Interviewer: The site on this DNA-binding protein is largely helical and sets hydrophobic side chains beside acidic ones, so a nanobody must cover greasy surface while accommodating negative charge. Numbering runs sequentially along each chain, not by an antibody scheme.

The target, possibly one domain of the protein: MSSKSNWPGHTPLPKGLAAPARRALAHEGIETLEQLAEFGEVELTKLHGMGPVALAQLEDAMEESGISYGTG

The starting nanobody: EVQLVESGGGLVQPGGSLRLSCAASGSTIIVYLSAWYRQAPGKGRELVAGITRGGRTKYADSVKGRFTISRDNAKNTLYLQMNSLRPEDTAVYYCAFAGAIIPGAPLRDYWGQGTLVTVSS

Folding the sequences together gives this model.
Amino acid sequence: MSSKSNWPGHTPLPKGLAAPARRALAHEGIETLEQLAEFGEVELTKLHGMGPVALAQLEDAMEESGISYGTG
Amino acid sequence: EVQLVESGGGLVQPGGSLRLSCAASGSTIIVYLSAWYRQAPGKGRELVAGITRGGRTKYADSVKGRFTISRDNAKNTLYLQMNSLRPEDTAVYYCAFAGAIIPGAPLRDYWGQGTLVTVSS
Repeated sequence: MSSKSNWPGHTPLPKGLAAPARRALAHEGIETLEQLAEFGEVELTKLHGMGPVALAQLEDAMEESGISYGTG
Repeated sequence: EVQLVESGGGLVQPGGSLRLSCAASGSTIIVYLSAWYRQAPGKGRELVAGITRGGRTKYADSVKGRFTISRDNAKNTLYLQMNSLRPEDTAVYYCAFAGAIIPGAPLRDYWGQGTLVTVSS
């Protein structure tokens, strides 16, 4: 059982992410861009399944939403 | 069609340096992200470094401070400067682009065939 991470008002992940990337993020409990930012860019780069298209889509989504990785 | 060709791999002693190059040829594409991945025998392919269209860079922890990714847009060439090489850097290195043939088209992966880097004591 996972903690609630899909609270109203959070920014969803971009549609169209390839299945490997979606599975990797889901396995880590990441369903929003805010959660991705907390997870961290360095940790994201370690996930299996993060191909160049997935990285590009996530980068674009973060920039469009004004959300930055918060790992300092 | 787009072809990516890596060069610059080889055998090097620990502590040495190599500069990998990746040239893109064929049809013009709009490149949104360029990256180097590597794959050691028996392991999965992992991101080494990436650079976005806007110039923001990303690095695996294991290579930060030692590797530098860069692009020369005039030559349409991606580089990876690898310094202070270690035996654990031994792998086949692949360049990869996320790009589209025209604005608004779905992004696609483009991959090179790989270049072997061997760091041996």

What kind of evidence do we have?

Designer: All the structures and binding effects are computed predictions, with none measured at the bench. Each mutant makes one replacement in the running best nanobody and is compared with it.

Interviewer: Binder K58 lies against target E41 and forms salt bridges with it and target E59. Does K58H strengthen the binder's hold?

Designer: No, predicted binding gets weaker, and K58 stays. The mutant has no reliable bound arrangement, so I can only infer that a mostly neutral histidine gives up useful charge pairing in this setting.

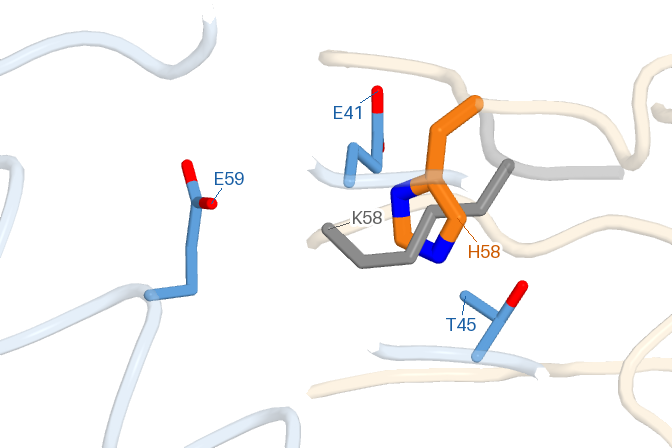
K58H near target E41, T45 and E59, with the old side chain gray, the new one orange and target residues blue. Only one of the repeated predictions is pictured each time, with dashes for its possible hydrogen bonds; some don't hold up in repeat predictions, and the text doesn't count them.

Interviewer: Binder T52, in CDR2, rests on target E59. Does T52N make the binder less effective?

Designer: Yes, it is predicted to be less effective. Its placement is too uncertain to read contacts from. Asparagine is more polar than threonine and may offer poorer packing.

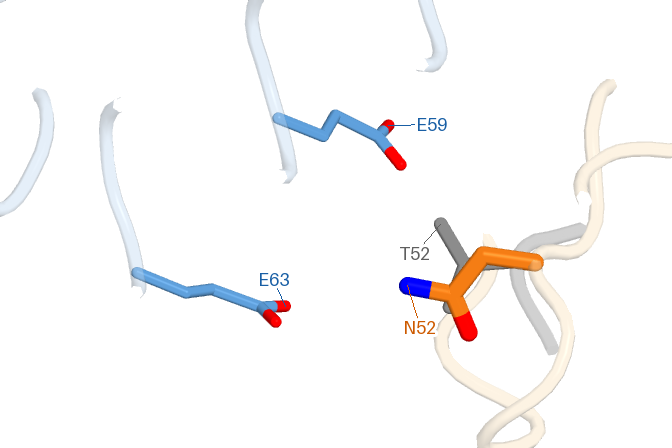
T52N with target E59 and E63.

Interviewer: In CDR3, binder D109 touches target P52 and V53 and hydrogen-bonds to the V53 backbone. Would D109F hurt the grip?

Designer: Yes, modelled binding weakens greatly, and no dependable pose emerges. Those target residues begin a helix, where exposed backbone NH groups often welcome a carboxylate. Phenylalanine probably forfeits that attraction.

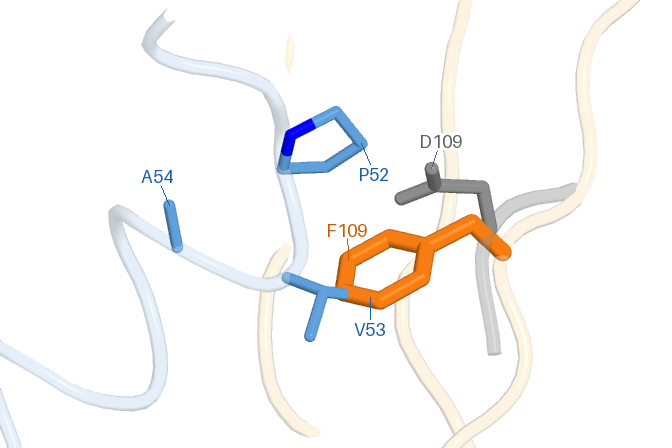
D109F laid onto the earlier design's pose, with target P52, V53 and A54.

Interviewer: K58R keeps the positive charge that pairs with target E41 and E59. Does it strengthen the hold?

Designer: No, binding is expected to weaken, and the mutant cannot be placed with confidence. Charge alone seems insufficient, perhaps because arginine's broad tip needs a different geometry from lysine's.

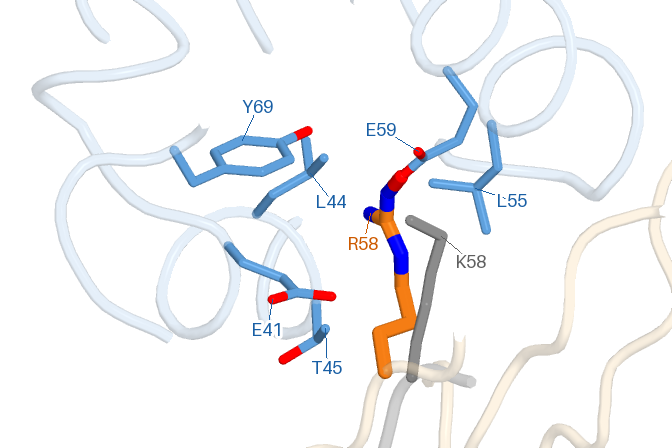
K58R among target E41, L44, T45, L55, E59 and Y69.

Interviewer: Binder R56, in CDR2, also forms salt bridges with target E41 and E59. Does R56N render the binder less effective?

Designer: Yes, in the prediction, so the starting design remains the running best. The new contacts are uncertain, but a short, neutral asparagine presumably lacks the reach and charge to link those glutamates.

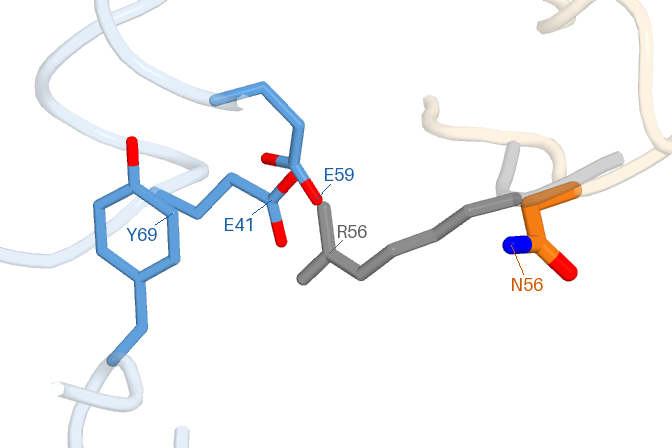
R56N with target E41, E59 and Y69.

Interviewer: Back to binder D109, which lies on target P52 and V53 and bonds to the latter's backbone. Would D109E hurt the grip?

Designer: No, it is predicted to improve it, and D109E is carried forward. E109 still touches both residues but loses the hydrogen bond. In the framework, binder Y37 loses its bond to the target M50 backbone and its contact with target G51, while binder L47 leaves target L55. These losses don't explain the gain. Possibly the longer side chain keeps a negative charge near the helix start while letting the binder settle differently.

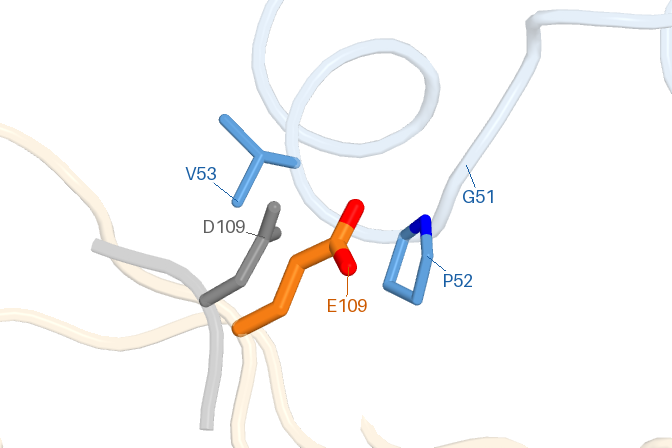
D109E with target G51, P52 and V53.

Interviewer: Next door, binder R108 only grazes target V53. Does R108K strengthen the hold?

Designer: No, computed binding stays roughly where it was, and R108 is kept. Lysine makes the same marginal contact, which suggests that the shape of this positive side chain matters little.

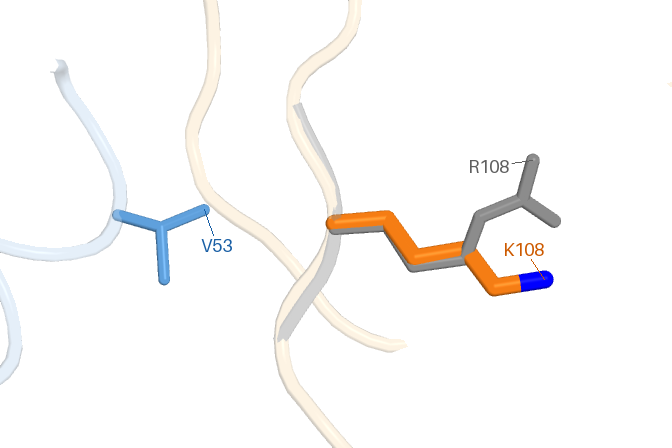
R108K beside target V53.

Interviewer: Binder T52 still rests against target E59. Does T52Y make the binder less effective?

Designer: No, it is predicted to be more effective, making D109E+T52Y the running best. Y52 keeps the E59 contact, reaches target L55 and hydrogen-bonds to target E41. Binder Y32, in CDR1, now meets target D60, although binder K58 loses its salt bridges to target E41 and E59. Tyrosine seems to suit this mixed surface, with a ring for the leucine and a hydroxyl for the acid.

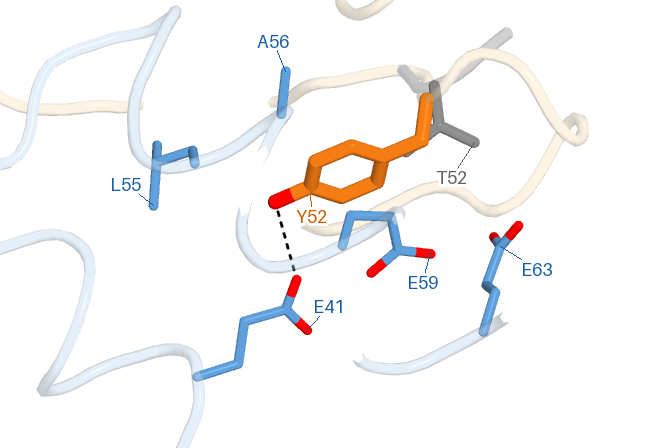
T52Y with target E41, L55, A56, E59 and E63.

Interviewer: Binder Y59, in CDR2, has no consistent contact with the target. Would Y59K hurt the grip?

Designer: No, modelled binding holds steady, and the replacement is not adopted. The lysine finds no lasting partner either. Adding positive charge probably does little unless it can reach one of the target's acids.

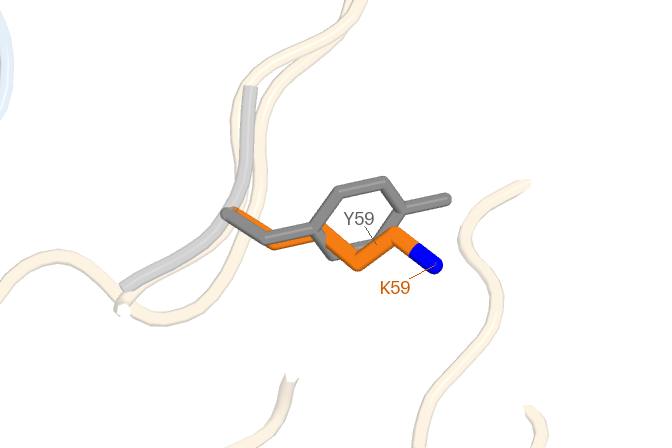
Y59K, with no target residue near enough to be drawn.

Interviewer: In the running best, binder K58 simply leans on target E41. Does K58H strengthen the hold in this setting?

Designer: Yes, predicted binding strengthens, and the running best becomes D109E+T52Y+K58H. H58 hydrogen-bonds to target E41 and nestles against it and target V42 and T45.

The same replacement was unfavorable in the starting design, where lysine had salt bridges to lose. Those disappeared when Y52 arrived, so histidine may now add contacts at little cost. That is an inference, since the two backgrounds also differ by D109E.

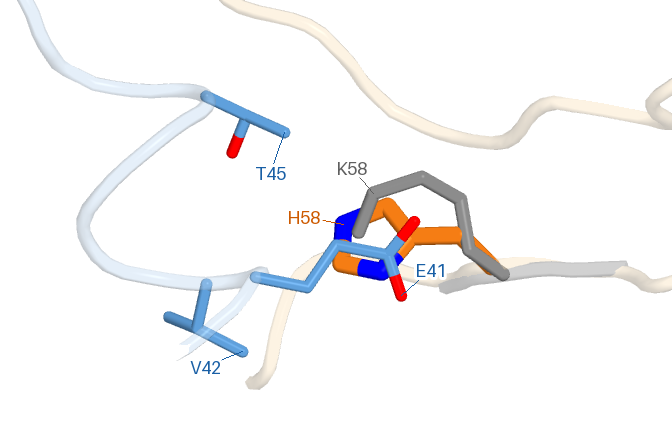
K58H with target E41, V42 and T45.

Interviewer: Binder Y52 now bonds to target E41 and lies across target L55, A56 and E59. Does Y52N render the binder less effective?

Designer: Yes, far less effective by prediction. N52 touches only target E59, and binder Y32 loses its contact with target D60. Asparagine appears too short to cover the hydrophobic patch or reach E41.

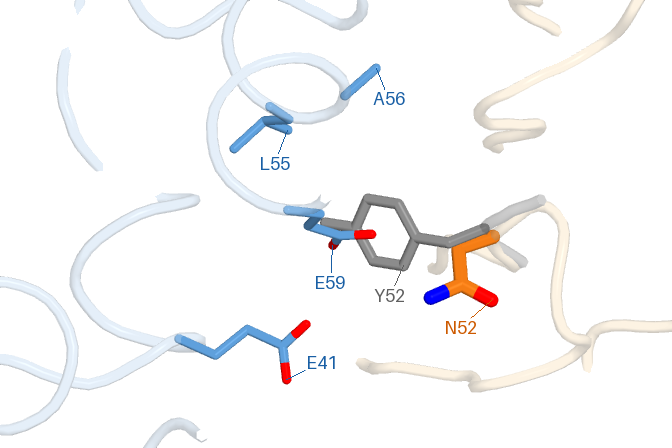
Y52N with target E41, L55, A56 and E59.

Interviewer: Binder L107, in CDR3, sits against target V53. Would L107M hurt the grip?

Designer: No, binding is expected to hold steady, and L107 stays. Methionine keeps V53 and extends to target A56 and Q57, while binder Y32 comes away from target D60. The changes may offset each other, or the added contacts may be worth little.

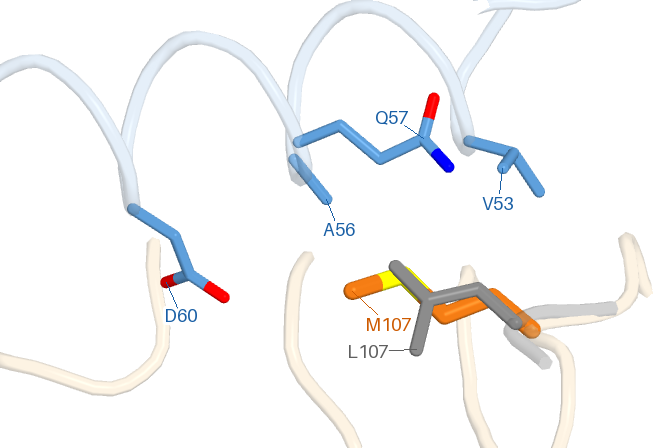
L107M with target V53, A56, Q57 and D60.

Interviewer: Binder E109 lies against target P52 and V53, both nonpolar. Does E109I strengthen the hold?

Designer: No, computed binding gets much weaker, with no trustworthy bound arrangement. Isoleucine and phenylalanine both fare badly where aspartate and glutamate are accepted. I infer that this position favors a carboxylate near the helix start, however greasy the neighboring side chains look.

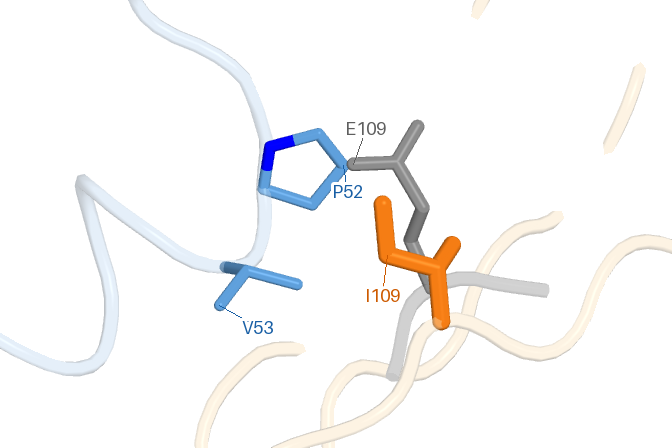
E109I with target P52 and V53.

Interviewer: Consider binder Y52 again, with its bond to target E41 and its contacts with target L55, A56 and E59. Does Y52Q make the binder less effective?

Designer: Yes, the predicted loss is large. Q52 retains only the E59 contact. Binder H58 gains a hydrogen bond to target T45, but binder R53 loses a salt bridge with target D60, and binder D61 leaves target V42. A flexible amide apparently cannot stand in for a rigid ring tipped with a hydroxyl.

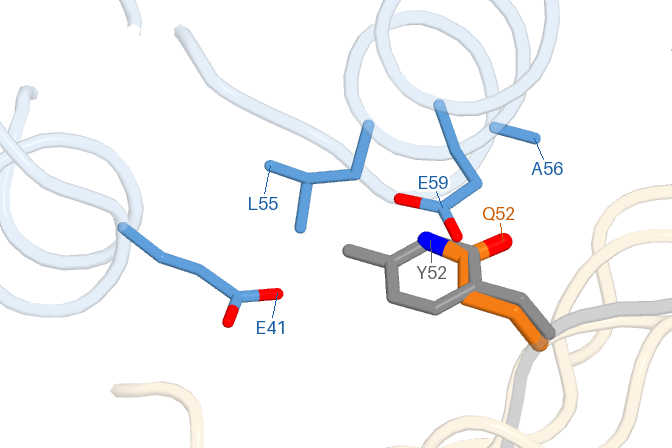
Y52Q with target E41, L55, A56 and E59.

Interviewer: Y52W keeps an aromatic side chain where tyrosine meets those same target residues. Would it hurt the grip?

Designer: Yes, it would weaken modelled binding, though less drastically than the amides, so Y52 stays. Tryptophan contacts only target E59, and binder Y32 and R53 lose their respective packing and salt bridge with target D60. Being aromatic seems insufficient: the larger ring probably fits differently, and it has no hydroxyl to offer target E41.

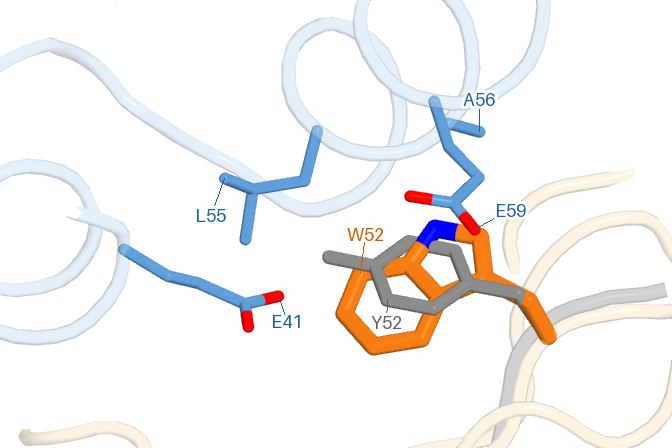
Y52W with target E41, L55, A56 and E59.

Interviewer: Binder R108 still just brushes target V53. With CDR2 changed, does R108K strengthen the hold?

Designer: No, predicted binding is again about the same, and R108 remains. Lysine also stays at the fringe, so the CDR2 replacements appear to leave this position's role unchanged.

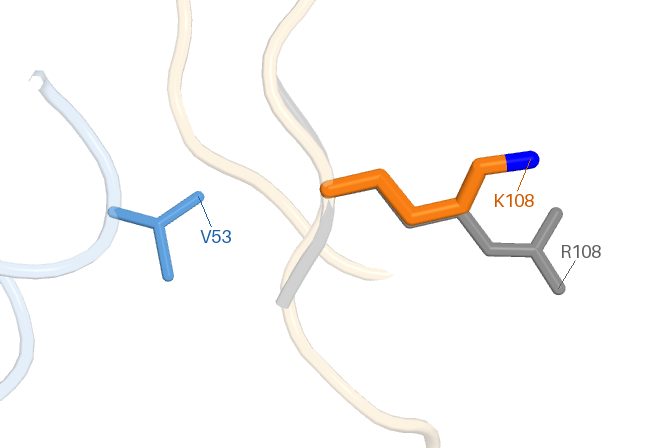
R108K next to target V53.

Interviewer: Binder H58 hydrogen-bonds to target E41 and touches it and target V42 and T45. Does H58F render the binder less effective?

Designer: No, it is predicted to be about equally effective, and H58 is retained. Phenylalanine touches the same residues without the hydrogen bond. This suggests that the packing of a flat ring matters more here than the bond does.

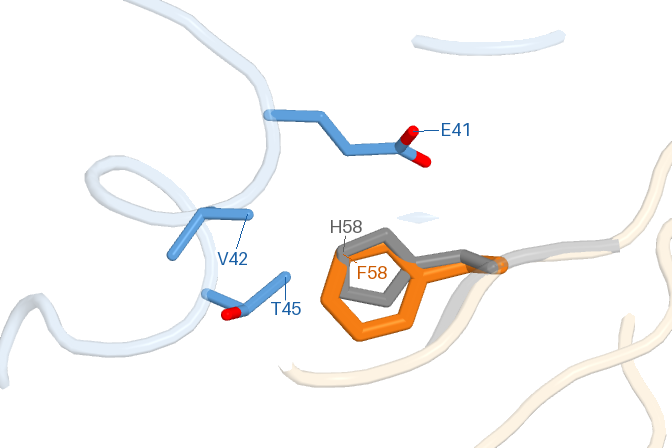
H58F with target E41, V42 and T45.

Interviewer: Which design comes out best overall?

Designer: D109E+T52Y+K58H, which is predicted to bind far better than the start and has a confidently modelled interface.

Its sequence: EVQLVESGGGLVQPGGSLRLSCAASGSTIIVYLSAWYRQAPGKGRELVAGIYRGGRTHYADSVKGRFTISRDNAKNTLYLQMNSLRPEDTAVYYCAFAGAIIPGAPLREYWGQGTLVTVSS

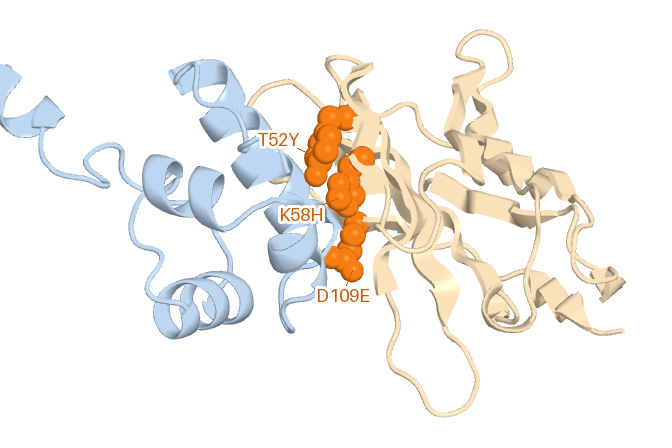
The whole final complex, with the target pale blue, the binder pale orange and the side chains from D109E+T52Y+K58H as orange spheres.

Interviewer: What does this target want from a binder?

Designer: The predictions favor nonpolar cover around target P52 and V53, supplied by binder L33, Y37, A98, L107 and W111, together with an acid at binder position 109, preferably glutamate. Of that cover, only position 107 is varied, and it accepts methionine as well as leucine.

At the acidic part of the site, they favor tyrosine at binder position 52, spanning target L55, A56 and E59 and bonding to target E41. They also favor arginine at binder position 56, which pairs with those glutamates and rests on target Y69, while binder R53 pairs with target D60. With binder Y52 and E109 present, position 58 suits a ring, either histidine or phenylalanine, against target E41, V42 and T45.

The predictions give no reason to put lysine at binder position 59 or 108. They argue against hydrophobic side chains at 109, amides or tryptophan at 52, asparagine at 56, and replacing binder K58 while it still makes its salt bridges.